The target is a PilT protein domain protein from Halobacteriales, and the sequence used here may represent one domain of it.

Target sequence: MSRALLDATALIAAADRDDADHQRGLEILRGIDYGELPDGVITNEALLETLNFVEERKGHDRAVDLLDRFVQGAHFELQYNPKKNFGLGRSLFRGYPGLNFGDSMQTAFMESENIEYIYSFDDDFDSIDGVTRLNSAVNPY

Starting minibinder, 70 residues: MFDDYTEEEKAERQPHYLRNLRSKSNALNDEELRERLLSIAAEAEGMPNSEFNRTVSSLLDIAQAAREAQ

This is the structural model for those sequences.
Amino acid sequence: MSRALLDATALIAAADRDDADHQRGLEILRGIDYGELPDGVITNEALLETLNFVEERKGHDRAVDLLDRFVQGAHFELQYNPKKNFGLGRSLFRGYPGLNFGDSMQTAFMESENIEYIYSFDDDFDSIDGVTRLNSAVNPY
Amino acid sequence: MFDDYTEEEKAERQPHYLRNLRSKSNALNDEELRERLLSIAAEAEGMPNSEFNRTVSSLLDIAQAAREAQ
């Protein structure tokens, strides 16, 4: 099945009405949930950042509701980044000054899984060889 | 994102989420667990959205954990 990563910026944008990218984030997540876009892979790094943000800004019940949507949808994949990617993640963090560590680990996951595409509103991903950032509800396959 | 779904749209999505639950339950080798999950999935039809979400998400977590143990 065709897959793309979902970065925390896309998830947070969808969850926050005041986000400049809110509408695009909603369109991406809806397209995934309806099976119109590739399966959306959410790693533990993206999930951690997103749920902590939503809990802080919107409350615990809203964060749980969001988690439940990712669990229920057939086209969302919640993935724990395996320890084998830790070394590459540290190397990417050293090598790409614009990437935070979570993004570096997500990039390592993408390389390990041969996933080319990431839905993200963070243009720092544009500098990474082998990664193609999507900032709208486009199906690249 | 999902706060943009109306209560009507959330209800329209329920059959799709139940289909996912049934699919994941049917992949389990444990016959007794599979039958229990499918029975509860049938009872979840028509639940109000908040009760549905709690029930179906919990069952999907159970099915996932069982799958990983196989």

The site is largely helical. One target helix presents Leu26, Leu29, Arg30, Asp33 and Tyr34, another presents the stretch around Asp68, Arg69 and Gln72, and loops add Arg17, Gly73 and Ala74. The binder meets this surface with its N-terminal loop and its first and third helices. All structures and effects on binding are computed, not measured. Each variant is made from, and compared with, the best design so far, called the incumbent.

## Variant 1: Y17W

Y17W enlarges Tyr17 in the binder's first helix, which hydrogen-bonds to target Asp33 and rests against Asp33, Gln72 and Gly73. The variant ranks far lower. No reliable complex emerges, but tryptophan plausibly fails because it is bulkier and lacks the hydroxyl.

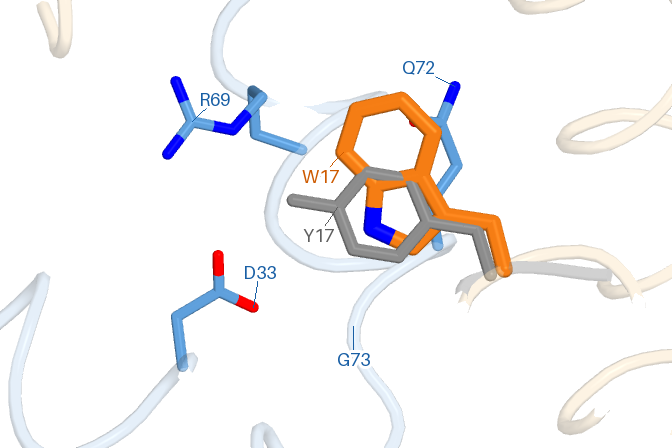
Y17W beside target Asp33, Arg69, Gln72 and Gly73, with the old side chain gray, the new one orange and target residues blue. Each close-up shows one of several predicted models, with close polar atoms joined by dashes; the description keeps to bonds found in a majority of the models.

## Variant 2: S57A

In the binder's third helix, S57A removes a hydroxyl from Ser57, which hydrogen-bonds to target Asp68 and Gln72. The replacement is expected to reduce affinity. Alanine touches Asp68 and Val71, but this packing probably cannot compensate for the missing hydrogen bonds.

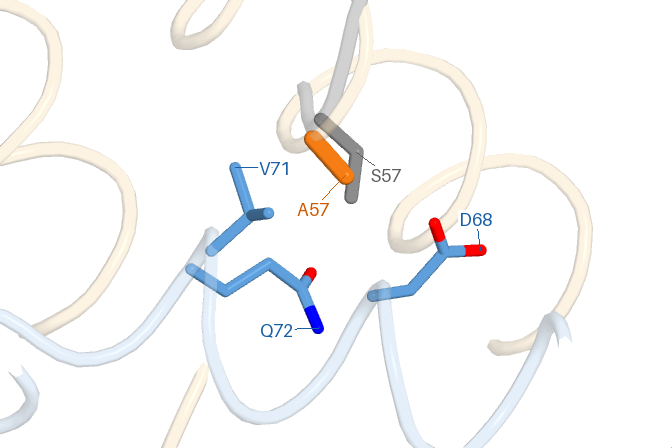
S57A with target Asp68, Val71 and Gln72.

## Variant 3: Y17T

Y17T puts a small, branched residue in place of the binder tyrosine that spans target Asp33, Gln72 and Gly73. It is predicted to be severely damaging. The binder cannot be placed with confidence; threonine is presumably too short to carry its hydroxyl to Asp33 or fill the ring's space.

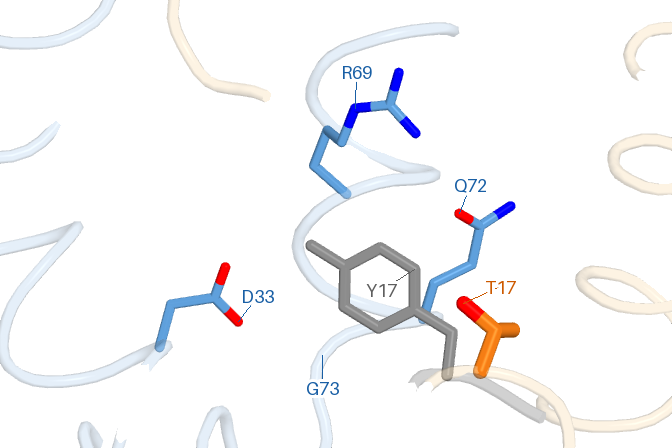
Y17T with target Asp33, Arg69, Gln72 and Gly73.

## Variant 4: D3K

D3K reverses the charge of Asp3, a binder loop residue that forms salt bridges with target Arg17 and Arg62. This variant ranks lower. Lysine lies against Arg62 and brings positive charge near both arginines, so attraction likely gives way to repulsion.

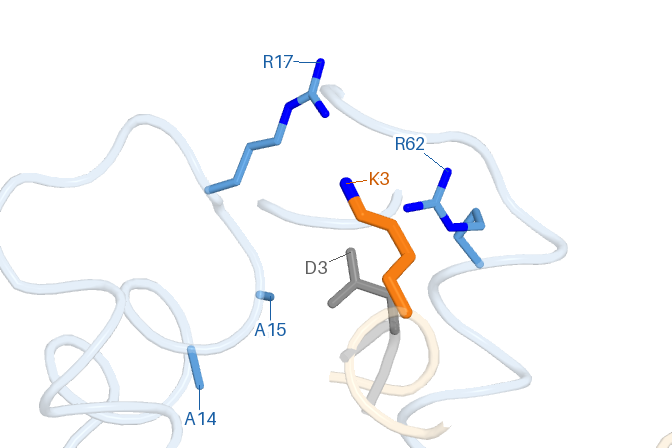
D3K with target Ala14, Ala15, Arg17 and Arg62.

## Variant 5: F52H

F52H alters Phe52 of the binder's third helix, which only grazes target Gln72. Affinity is expected to fall. Histidine is equally peripheral, so its contacts do not explain the result. Binder Ser57 loses its hydrogen bond to Gln72, which may indicate an indirect effect on the helix.

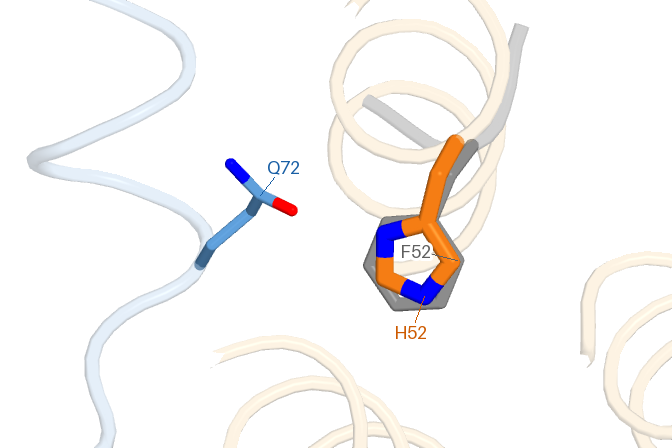
F52H near target Gln72.

## Variant 6: M1L and R13V

M1L changes the binder's first residue, which contacts target Ala14 and Leu29. R13V removes a first-helix arginine that forms a salt bridge with target Asp33, hydrogen-bonds to its backbone and leans on Tyr34. Together they rank far lower, and no dependable binding geometry is found. Loss of the arginine's contacts is a plausible cause, although the two effects are not separated.

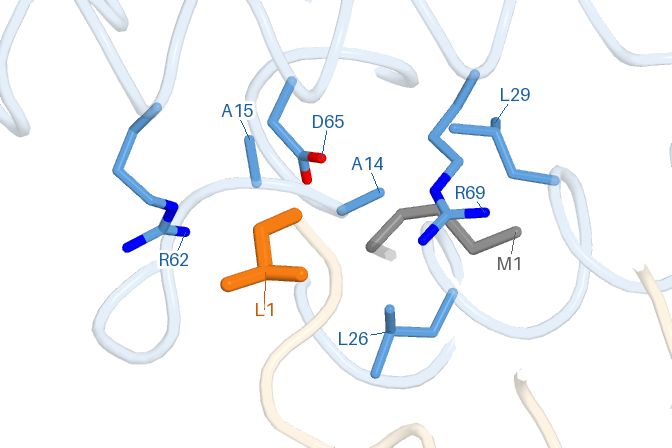
M1L, with the variant overlaid on the earlier design's pose, among target residues including Ala14 and Leu29.

## Variant 7: K10G

K10G strips the side chain from Lys10 in the binder's first helix, which touches target Arg69 despite their like charges. The replacement is predicted to be highly damaging. The model yields no trustworthy interface. Glycine's flexibility may destabilize the helix, outweighing any relief from repulsion.

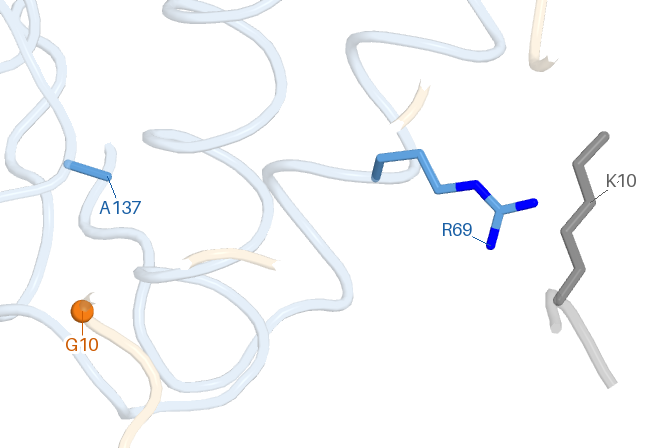
K10G, with the variant overlaid on the earlier design's pose, near target Arg69 and Ala137.

## Variant 8: R13K

R13K keeps the positive charge of binder Arg13, the partner of target Asp33 and Tyr34. The variant ranks far below the incumbent. Lysine retains the salt bridge and the hydrogen bond to the Asp33 backbone, but loses Tyr34, and the binder's loop contacts shift. Charge alone appears insufficient: arginine's flat guanidinium group probably suits the aromatic neighbour better.

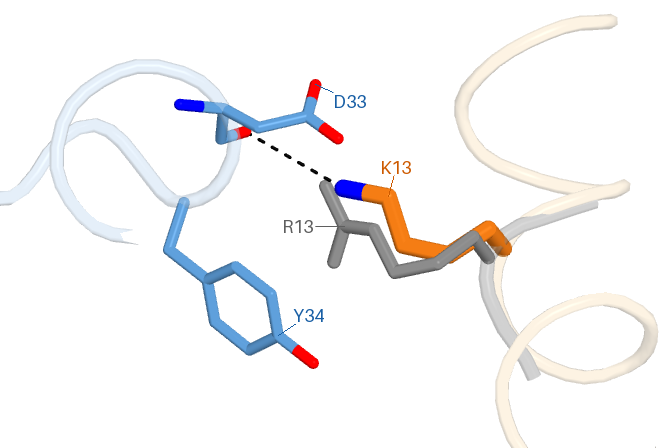
R13K with target Asp33 and Tyr34.

## Variant 9: S50K

S50K lengthens Ser50, a residue of the binder's third helix with no persistent target contact. The variant ranks higher and becomes the incumbent. Lysine has no stable partner either, so the contacts leave the gain unexplained, though distant attraction to the target's acidic residues is possible.

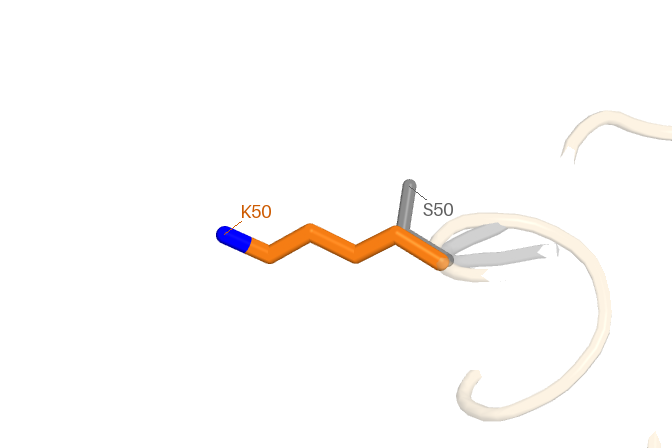
S50K, with no target residue near enough to be drawn.

## Variant 10: R13M and Y17Q

R13M and Y17Q replace two binder residues that both hydrogen-bond to target Asp33 and between them cover Tyr34, Gln72 and Gly73. The pair is expected to reduce affinity sharply. No bound arrangement is predicted with confidence, probably because the charge and the aromatic ring around Asp33 disappear together.

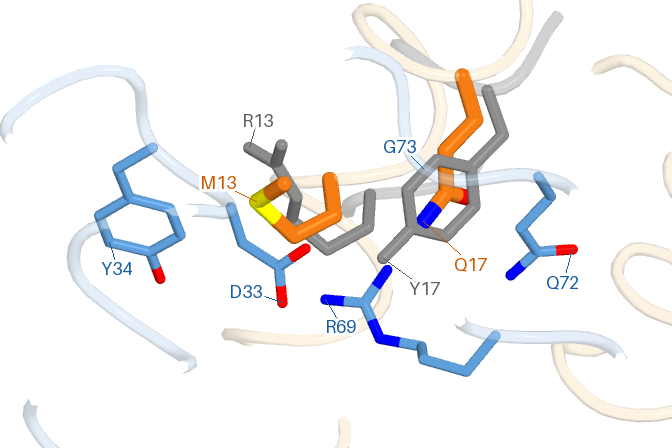
R13M and Y17Q with target Asp33, Tyr34, Arg69, Gln72 and Gly73.

## Variant 11: D4E

D4E adds a methylene to Asp4, a binder loop residue lying against target Leu26. It is predicted to be tolerated, and the incumbent stays. Glutamate keeps Leu26 and reaches target Arg17, but the new salt bridge may only repay the cost of ordering and desolvating the side chain.

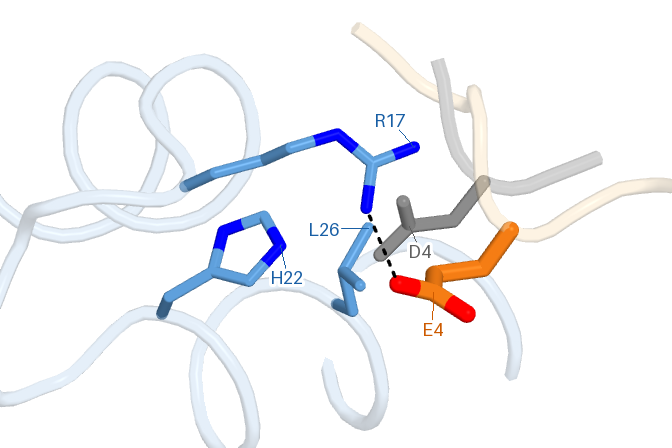
D4E with target Arg17, His22 and Leu26.

## Variant 12: N53S

N53S shortens Asn53 in the binder's third helix, which touches and hydrogen-bonds to target Gln72. The replacement is predicted to be advantageous and is carried forward. Serine preserves the hydrogen bond, while binder Lys50 now forms salt bridges with target Asp61 and Asp65. The smaller residue may let the helix settle nearer this acidic patch.

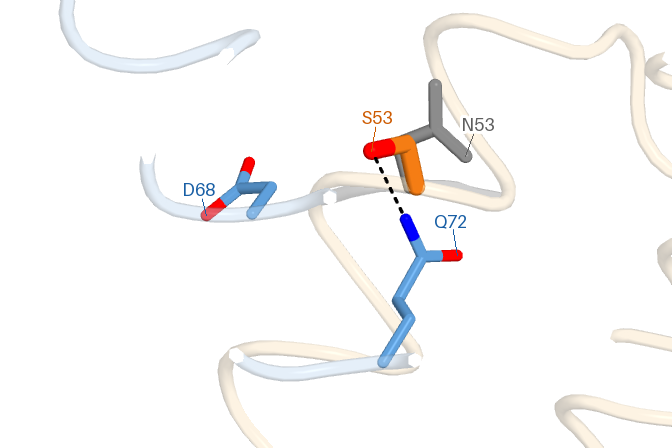
N53S with target Asp68 and Gln72.

## Variant 13: D4E and S57N

D4E, next to target Leu26, is combined with S57N, at the binder serine that now hydrogen-bonds to the side chain and backbone of target Asp68. The combination ranks lower. Glu4 again pairs with target Arg17, while Asn57 bonds to Gln72 instead of Asp68, and binder Lys50 loses both salt bridges. Since D4E alone is neutral in the preceding incumbent, the larger residue at position 57 is the likelier cause.

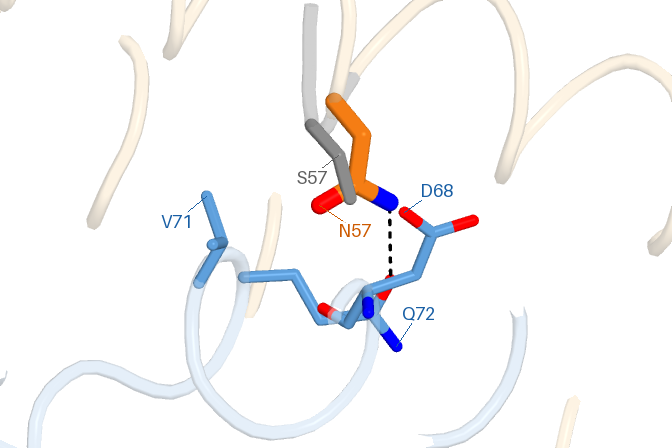
S57N with target Asp68, Val71 and Gln72.

## Variant 14: D4M and K10D

D4M makes the binder residue beside target Leu26 hydrophobic, and K10D reverses the binder's positive charge near target Arg69. The pair is expected to enhance affinity and gives the new incumbent. Met4 lies against target Leu29, Arg30, Asp33 and Arg69, with a backbone hydrogen bond to Arg30, and Asp10 forms a salt bridge with Arg69. Broader packing, matched charges or both may account for the gain, which comes although binder Glu9 loses its bonds to target Arg30 and Tyr34.

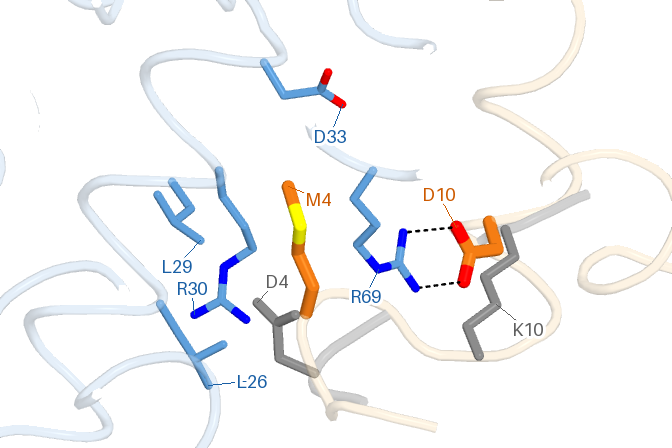
D4M and K10D with target Leu26, Leu29, Arg30, Asp33 and Arg69.

## Variant 15: F2L

F2L removes the ring of binder Phe2, which sits against target Ala15 and Leu66. The ranking is essentially unchanged, and phenylalanine is retained. Leucine keeps both contacts and adds packing and a backbone hydrogen bond with target Arg69, suggesting that hydrophobicity matters more here than aromaticity.

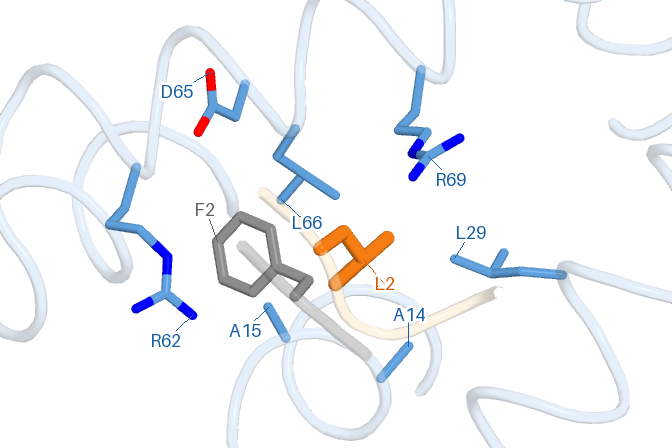
F2L among target residues including Ala15, Leu66 and Arg69.

## Variant 16: M1E

M1E puts an acid at binder Met1, which in the incumbent touches target Asp65 and makes a backbone hydrogen bond with Arg62. The replacement is predicted to be tolerated and is not adopted. Glutamate merely brushes target Arg17, Lys58 and Arg62, so the methionine's contacts seem dispensable.

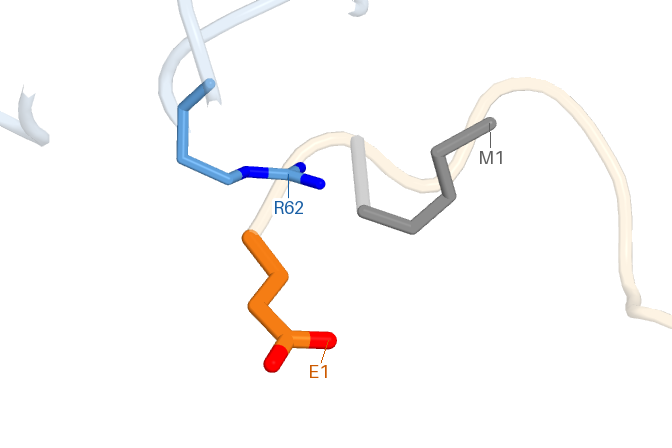
M1E near target Arg62, with the old binder overlaid on the new pose.

## The final design and the target's preferences

The best design is variant 14, which carries D4M, K10D, S50K and N53S. It ranks far higher than the start, and its interface is predicted with confidence.

Final sequence: MFDMYTEEEDAERQPHYLRNLRSKSNALNDEELRERLLSIAAEAEGMPNKEFSRTVSSLLDIAQAAREAQ

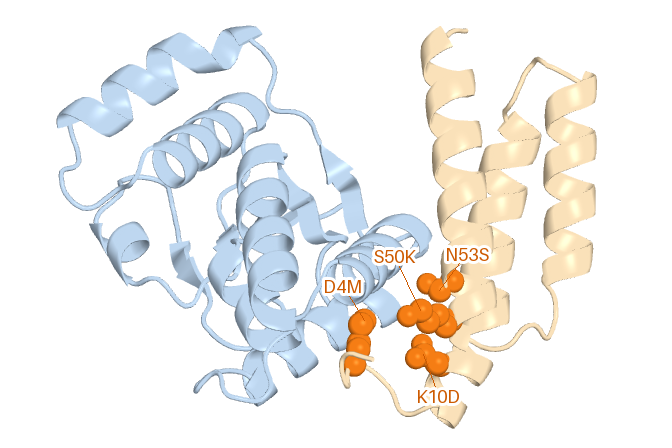
The final complex, with the target pale blue, the binder pale orange and side chains that differ from the start as orange spheres.

The predictions favor a binder anchored by Arg13 and Tyr17 around target Asp33, with the arginine against Tyr34 and the tyrosine against Gln72 and Gly73. Every variant that alters either ranks far lower, even when the replacement is conservative.

In the binder's third helix, they favor small hydroxyl side chains, Ser53 facing target Gln72 and Ser57 facing Asp68. Positive charge suits the neighbouring acidic patch, where binder Lys50 and Arg54 meet target Asp61, Asp65 and Asp68, although Arg54 itself is never varied. Toward the N-terminus, the predictions favor an acid at position 3 facing target Arg17, and the jointly tested combination of a hydrophobic methionine at position 4 with an acid at position 10 facing Arg69. Position 2 accepts either hydrophobic residue examined, and position 1 tolerates glutamate.

Besides changes to the two anchors, the choices predicted to weaken binding are lysine at position 3, glycine at helical position 10, histidine in place of Phe52, and alanine or asparagine in place of Ser57.